The target was an Activator of Hsp90 ATPase homologue 1/2-like C-terminal domain-containing protein from Actinomycetota.

Target sequence: MTVGRSKDAGWMIGVSETVASPVATVWDFMLSQDGLATWLGGDVTLQPEKGAPYETADGTTGEVRGFREHDRVRLTWRPKDRAHESTIQFTVSAKGNKGDKTTLRFHQERLTGPEEREAQRVHWRGVLDTIVHKLGNRD

Starting nanobody, numbered sequentially along the chain: QVQLVESGGGLVQAGGSLRLSCAASGFTISGKFLAWYRQAPGKEREWVAAILPRTGATKYADSVKGRFTISRDNAKNTVYLQMNSLKPEDTAVYYCYVYDGTPYWGQGTQVTVSA

Nothing was measured at the bench: the structures were computed, and each effect was judged from the predicted interface.

The first round made Arg54→Tyr/Thr55→Ser in the binder's CDR2. Arg54 had formed a salt bridge with target Glu55, hydrogen-bonded to the Thr56 backbone and lain against Asp43 and Ala57, while binder Thr55 had no lasting contact. The pair was expected to raise affinity for the target, and the variant became the parent sequence. In a shifted pose, Tyr54 lay along target Glu55, Thr56 and Ala57 and hydrogen-bonded to the Asp43 backbone. Both new residues made backbone hydrogen bonds to target Glu55, and Ser55 also bonded through its side chain. This network probably outweighed the salt bridges lost from binder Arg54 and Lys59.

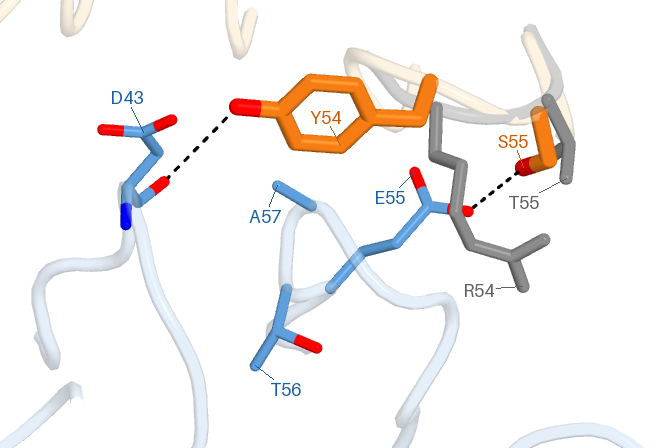
Arg54→Tyr/Thr55→Ser, with the old binder laid onto the new pose, old side chains gray, new ones orange, and target Asp43, Glu55, Thr56 and Ala57 blue. Throughout, dashed lines are the polar contacts of just the one model drawn; the text follows the consensus of the predictions, so the two can differ.

Round two tried Ser55→Asn, replacing the serine bonded to target Glu55. After this substitution, predicted affinity was far lower, and serine stayed. The variant could not be placed reliably on the target, so it is only a guess that the larger amide fitted poorly where the hydroxyl had been.

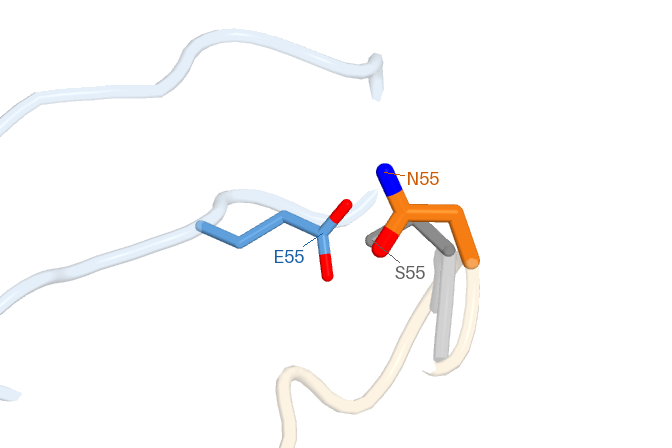
Ser55→Asn laid onto the earlier design's pose, beside target Glu55.

Round three made Tyr97→His in CDR3, where the tyrosine both rested against target Gln47 and hydrogen-bonded to it. Modelled affinity diminished relative to the parent sequence, which was kept. His97 preserved the hydrogen bond but lost the packing, suggesting that contact from the larger ring mattered.

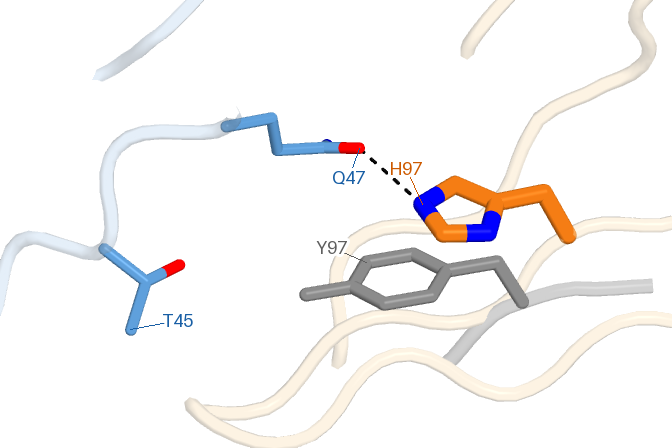
Tyr97→His with target Thr45 and Gln47.

Round four made Pro103→Asp, at a CDR3 proline with no consistent target contact. The substitution was expected to raise affinity greatly and was carried forward. Asp103 only grazed target Thr45 and Gln47, but binder Tyr37 now met target Gln47, and binder Tyr99 met target Val44. So light a direct contact hardly explains the gain; the aspartate may have helped seat the surrounding loop.

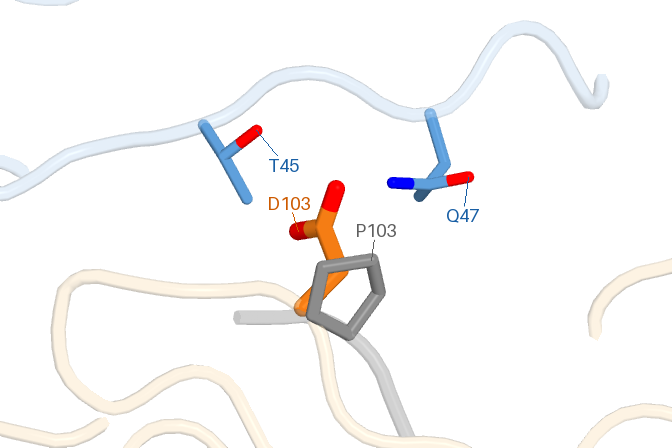
Pro103→Asp with target Thr45 and Gln47.

Round five tested Leu52→Arg in CDR2, where leucine lay against target Pro53 and Glu55. With arginine in place, computed affinity was much lower, so leucine remained. No dependable pose emerged. Although the nearby glutamate offered a possible salt bridge, a long, charged side chain probably could not replace the compact nonpolar contact.

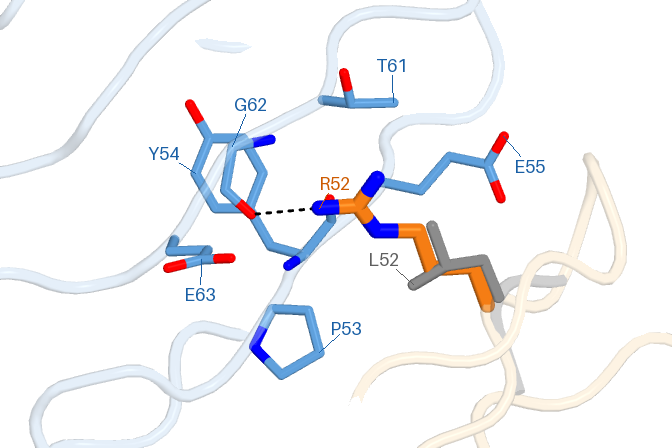
Leu52→Arg with target Pro53, Tyr54, Glu55, Thr61, Gly62 and Glu63.

Round six made Tyr99→Glu in CDR3. The tyrosine had hydrogen-bonded to target Gln33 and covered Val44 and Thr45. Predicted affinity fell far below that of the parent sequence, and the substitution was dropped. The binder adopted a different pose, with Glu99 just brushing target His123. Losing the ring and bringing negative charge toward target Asp43 may both have disfavored the original arrangement.

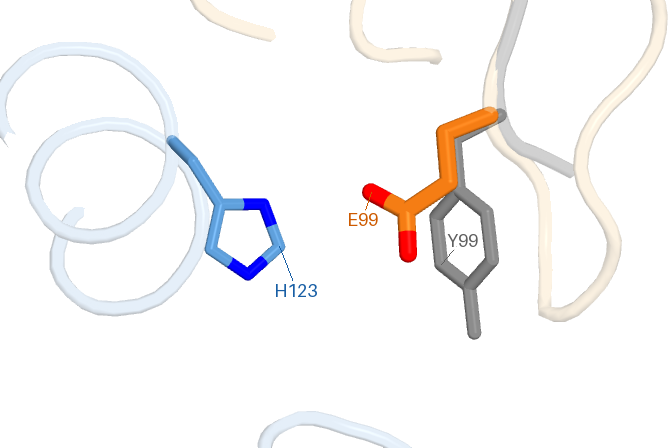
Tyr99→Glu with target His123, the old binder laid onto the new pose.

Round seven tried Ser55→Thr, restoring the starting residue where serine bonded to target Glu55. This was expected to lower affinity, and serine was kept. Thr55 made the same hydrogen bonds and also pressed against the glutamate, so its extra methyl group may have crowded the site. The reversal suggested that serine had contributed to the first round's gain.

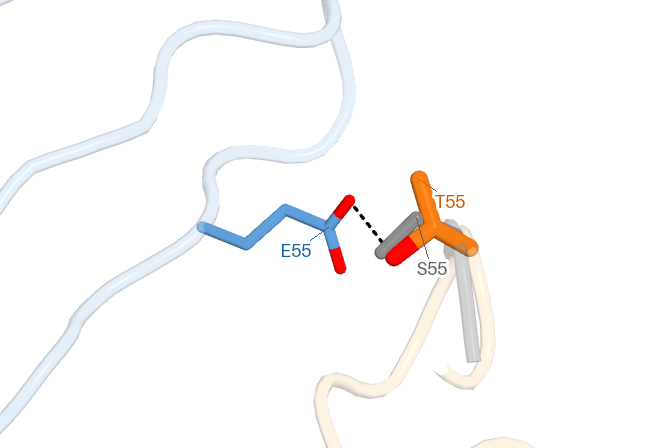
Ser55→Thr beside target Glu55.

Round eight combined Leu52→Tyr/Pro53→Asn in CDR2. Both old residues had touched target Glu55, and the leucine also met the target's own Pro53. After the pair, modelled affinity was far lower, and neither was adopted. The binder's placement was too uncertain to interpret. Added bulk at position 52, loss of proline's backbone constraint, or both could have been responsible.

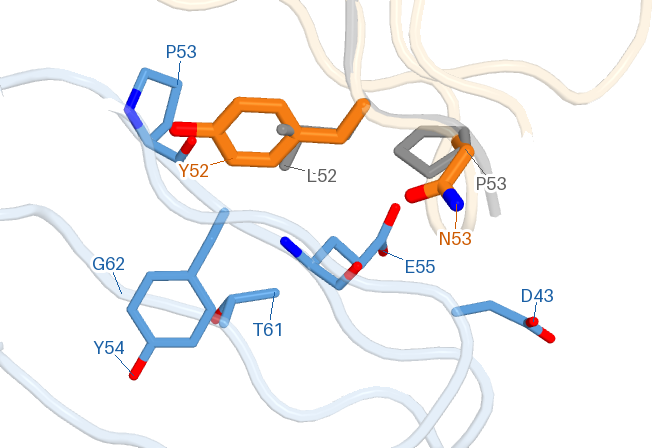
Leu52→Tyr/Pro53→Asn laid onto the earlier design's pose, with target Asp43, Pro53, Tyr54, Glu55, Thr61 and Gly62.

Round nine made Tyr54→Met in the binder. In the parent sequence, this tyrosine hydrogen-bonded to target Asp43, made a backbone hydrogen bond to Glu55 and lay across Glu55, Thr56 and Ala57. Computed affinity diminished against that parent, so tyrosine stayed. Met54 retained the backbone bond and still touched target Glu55 and Ala57, but lost Asp43 and Thr56. A flexible chain apparently could not match a broad ring tipped with a hydroxyl.

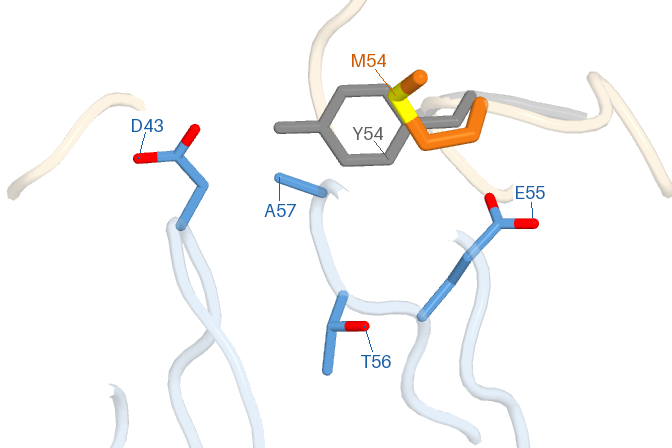
Tyr54→Met with target Asp43, Glu55, Thr56 and Ala57.

Round ten tested Asp103→Ala, at the CDR3 residue that lightly touched target Thr45 and Gln47. The substitution was expected to lower affinity sharply and was set aside. Ala103 had no persistent contact, binder Tyr54 lost its hydrogen bond to target Asp43, and binder Tyr99 left target Val44. The earlier gain here therefore seemed to depend on aspartate itself, beyond the mere removal of proline.

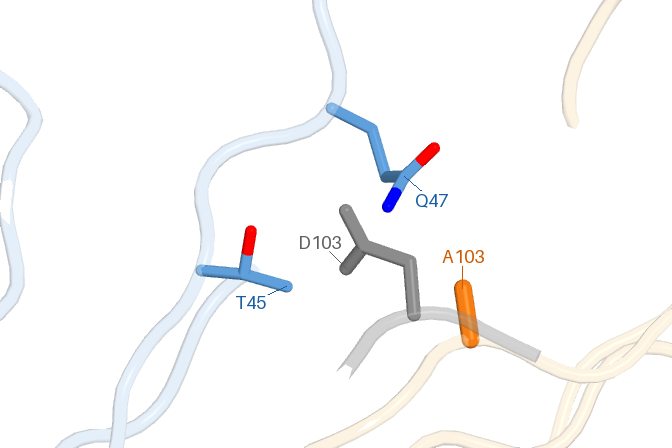
Asp103→Ala with target Thr45 and Gln47.

Round eleven made Pro53→Phe in the binder, where proline leaned on target Glu55. Afterward, predicted affinity was much lower, and proline was kept. There was no trustworthy pose from which to read contacts. Proline restricts the backbone and may have held its CDR2 neighbors in position, which phenylalanine would do less well.

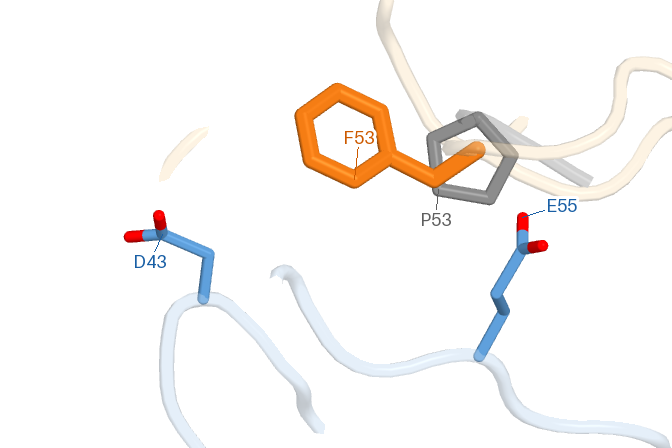
Pro53→Phe laid onto the earlier design's pose, with target Asp43 and Glu55.

Round twelve tried Tyr99→Trp, replacing the CDR3 ring that hydrogen-bonded to target Gln33 and rested on Val44 and Thr45. Modelled affinity improved over the parent sequence, and tryptophan was carried forward. Trp99 gave up the hydrogen bond but spread across target Gln33, Asp43, Val44 and Thr45. Broad aromatic coverage appeared to be worth more here than the hydroxyl, consistent with the loss on introducing glutamate.

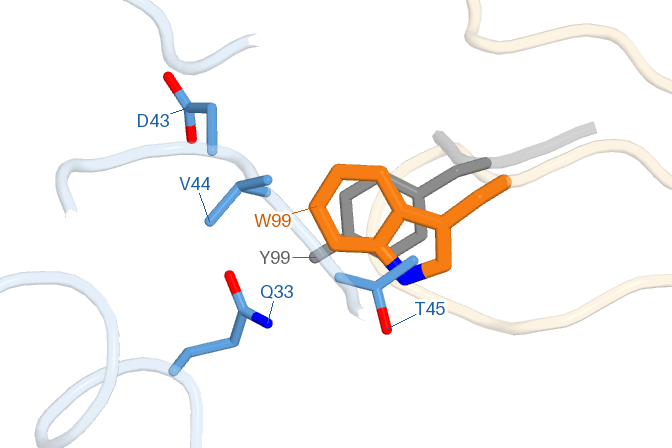
Tyr99→Trp with target Gln33, Asp43, Val44 and Thr45.

Round thirteen made Tyr97→Asp, at the tyrosine that lay against and hydrogen-bonded to target Gln47. This was expected to lower affinity greatly, and the parent sequence stood. The complex could not be modelled with confidence. Aspartate offers no ring to pack with, and its charge may also have been unwelcome near target Glu49.

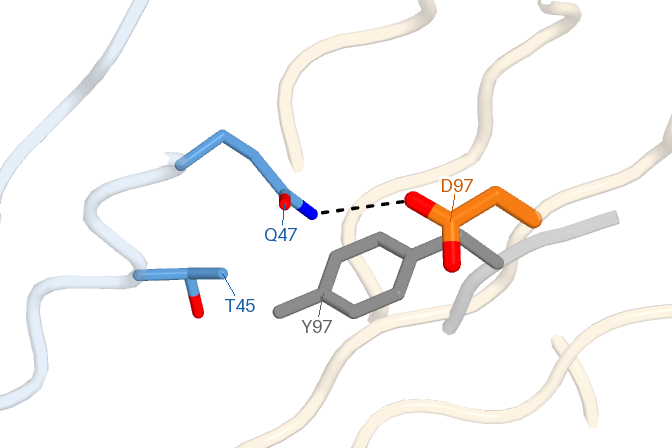
Tyr97→Asp with target Thr45 and Gln47.

Round fourteen combined Leu52→Thr/Ser55→Arg. The leucine had touched target Pro53 and Glu55, and the serine had hydrogen-bonded to that glutamate. After these substitutions, computed affinity was far lower, and both were discarded. Thr52 hydrogen-bonded to target Glu55 but no longer reached target Pro53. Arg55 kept the backbone bond, formed a salt bridge with target Glu55 and bonded to the Gly59 backbone. The new polar contacts apparently could not repay lost nonpolar packing, extra bulk at position 55, or both.

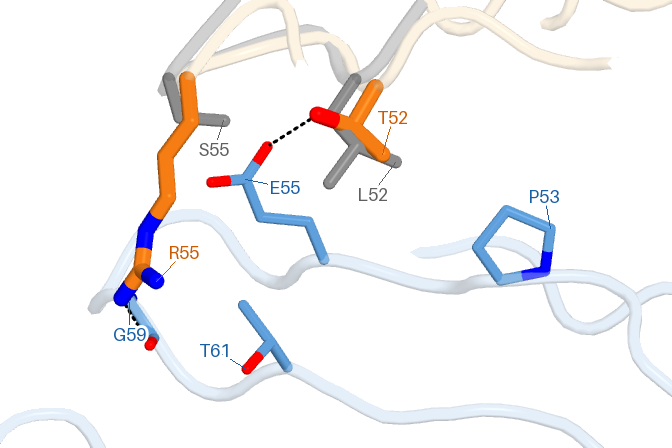
Leu52→Thr/Ser55→Arg with target Pro53, Glu55, Gly59 and Thr61.

Round fifteen made Phe33→Met/Tyr97→Phe. Phe33 in CDR1 had rested on target Pro53, while Tyr97 had touched and hydrogen-bonded to target Gln47. Predicted affinity was retained at about the level of the parent sequence, which was not replaced. Met33 still met target Pro53, Phe97 lay against target Thr45 and Gln47, and binder Tyr54 gained a hydrogen bond to the backbone of target Asp43. The ring at position 97 thus seemed more important than its hydroxyl, though the two substitutions could have offset each other.

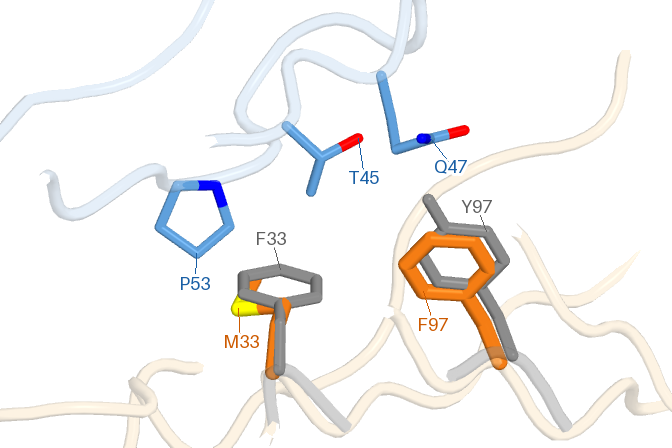
Phe33→Met/Tyr97→Phe with target Thr45, Gln47 and Pro53.

Round sixteen tested Pro53→Leu, at the binder proline touching target Glu55. The substitution was expected to lower affinity steeply and was not kept. Leu53 made a backbone hydrogen bond to that glutamate, but binder Phe33 parted from target Pro53, and binder Trp99 from target Gln33. These losses in other loops suggested that the proline helped set how the whole binder sat.

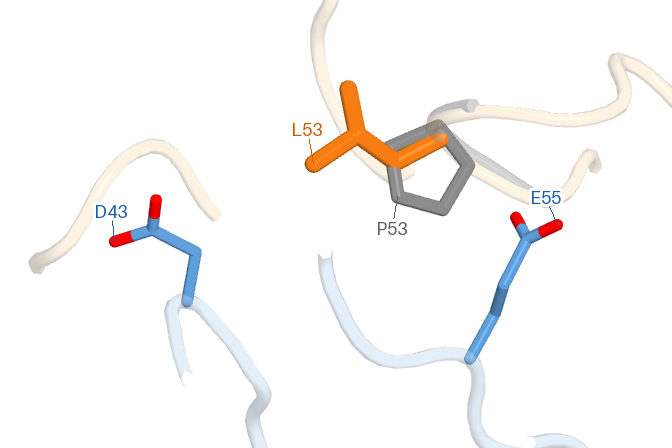
Pro53→Leu with target Asp43 and Glu55.

Round seventeen made Trp99→Tyr/Asp100→Phe in CDR3. The tryptophan had covered target Gln33, Asp43, Val44 and Thr45, whereas the aspartate had no regular partner on the target. After the pair, modelled affinity was much lower, and the parent sequence remained. Tyr99 hydrogen-bonded to target Gln33 but packed only against Thr45, and Phe100 found no stable contact. Reduced coverage probably explained part of the loss. Because the drop exceeded round twelve's gain, replacing Asp100 may also have hurt, perhaps by altering the loop.

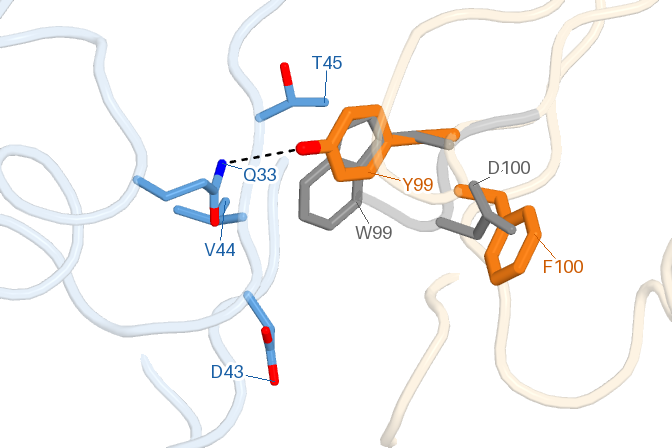
Trp99→Tyr/Asp100→Phe with target Gln33, Asp43, Val44 and Thr45.

The best design overall came from round twelve and carried Arg54→Tyr/Thr55→Ser/Tyr99→Trp/Pro103→Asp. Its interface was modelled with confidence, and its predicted affinity was far above that of the starting nanobody.

Final sequence: QVQLVESGGGLVQAGGSLRLSCAASGFTISGKFLAWYRQAPGKEREWVAAILPYSGATKYADSVKGRFTISRDNAKNTVYLQMNSLKPEDTAVYYCYVWDGTDYWGQGTQVTVSA

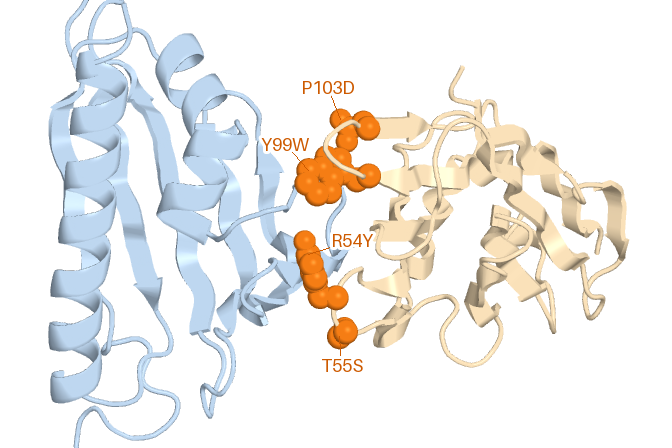
The whole final complex, with the target pale blue, the binder pale orange and the side chains that differ from the start as orange spheres.

Taken together, the predictions favored a binder that gripped the target strand bearing Pro53 and Glu55 with CDR2, and the target loop from Asp43 to Glu49 with CDR3. Target Pro53 was surrounded by binder Phe33, Trp47, Ala50, Leu52 and Lys59, while framework residues Tyr37 and Arg45 met target Glu49. In CDR2, the preferred residues were a nonpolar leucine at 52, proline at 53, a hydrogen-bonding tyrosine ring at 54 and a small serine at 55 to bond with target Glu55.

In CDR3, the predictions favored a six-membered aromatic ring at 97 against target Gln47, a broad tryptophan at 99, and aspartate at 103, which hydrogen-bonded to target Gln47 in the final model. Aspartate at 100 also seemed prudent to keep. They disfavored acidic residues at 97 or 99, alanine or proline at 103, replacing binder Pro53, enlarging Ser55, and introducing arginine at 52 or 55, however inviting the target's nearby glutamate looked.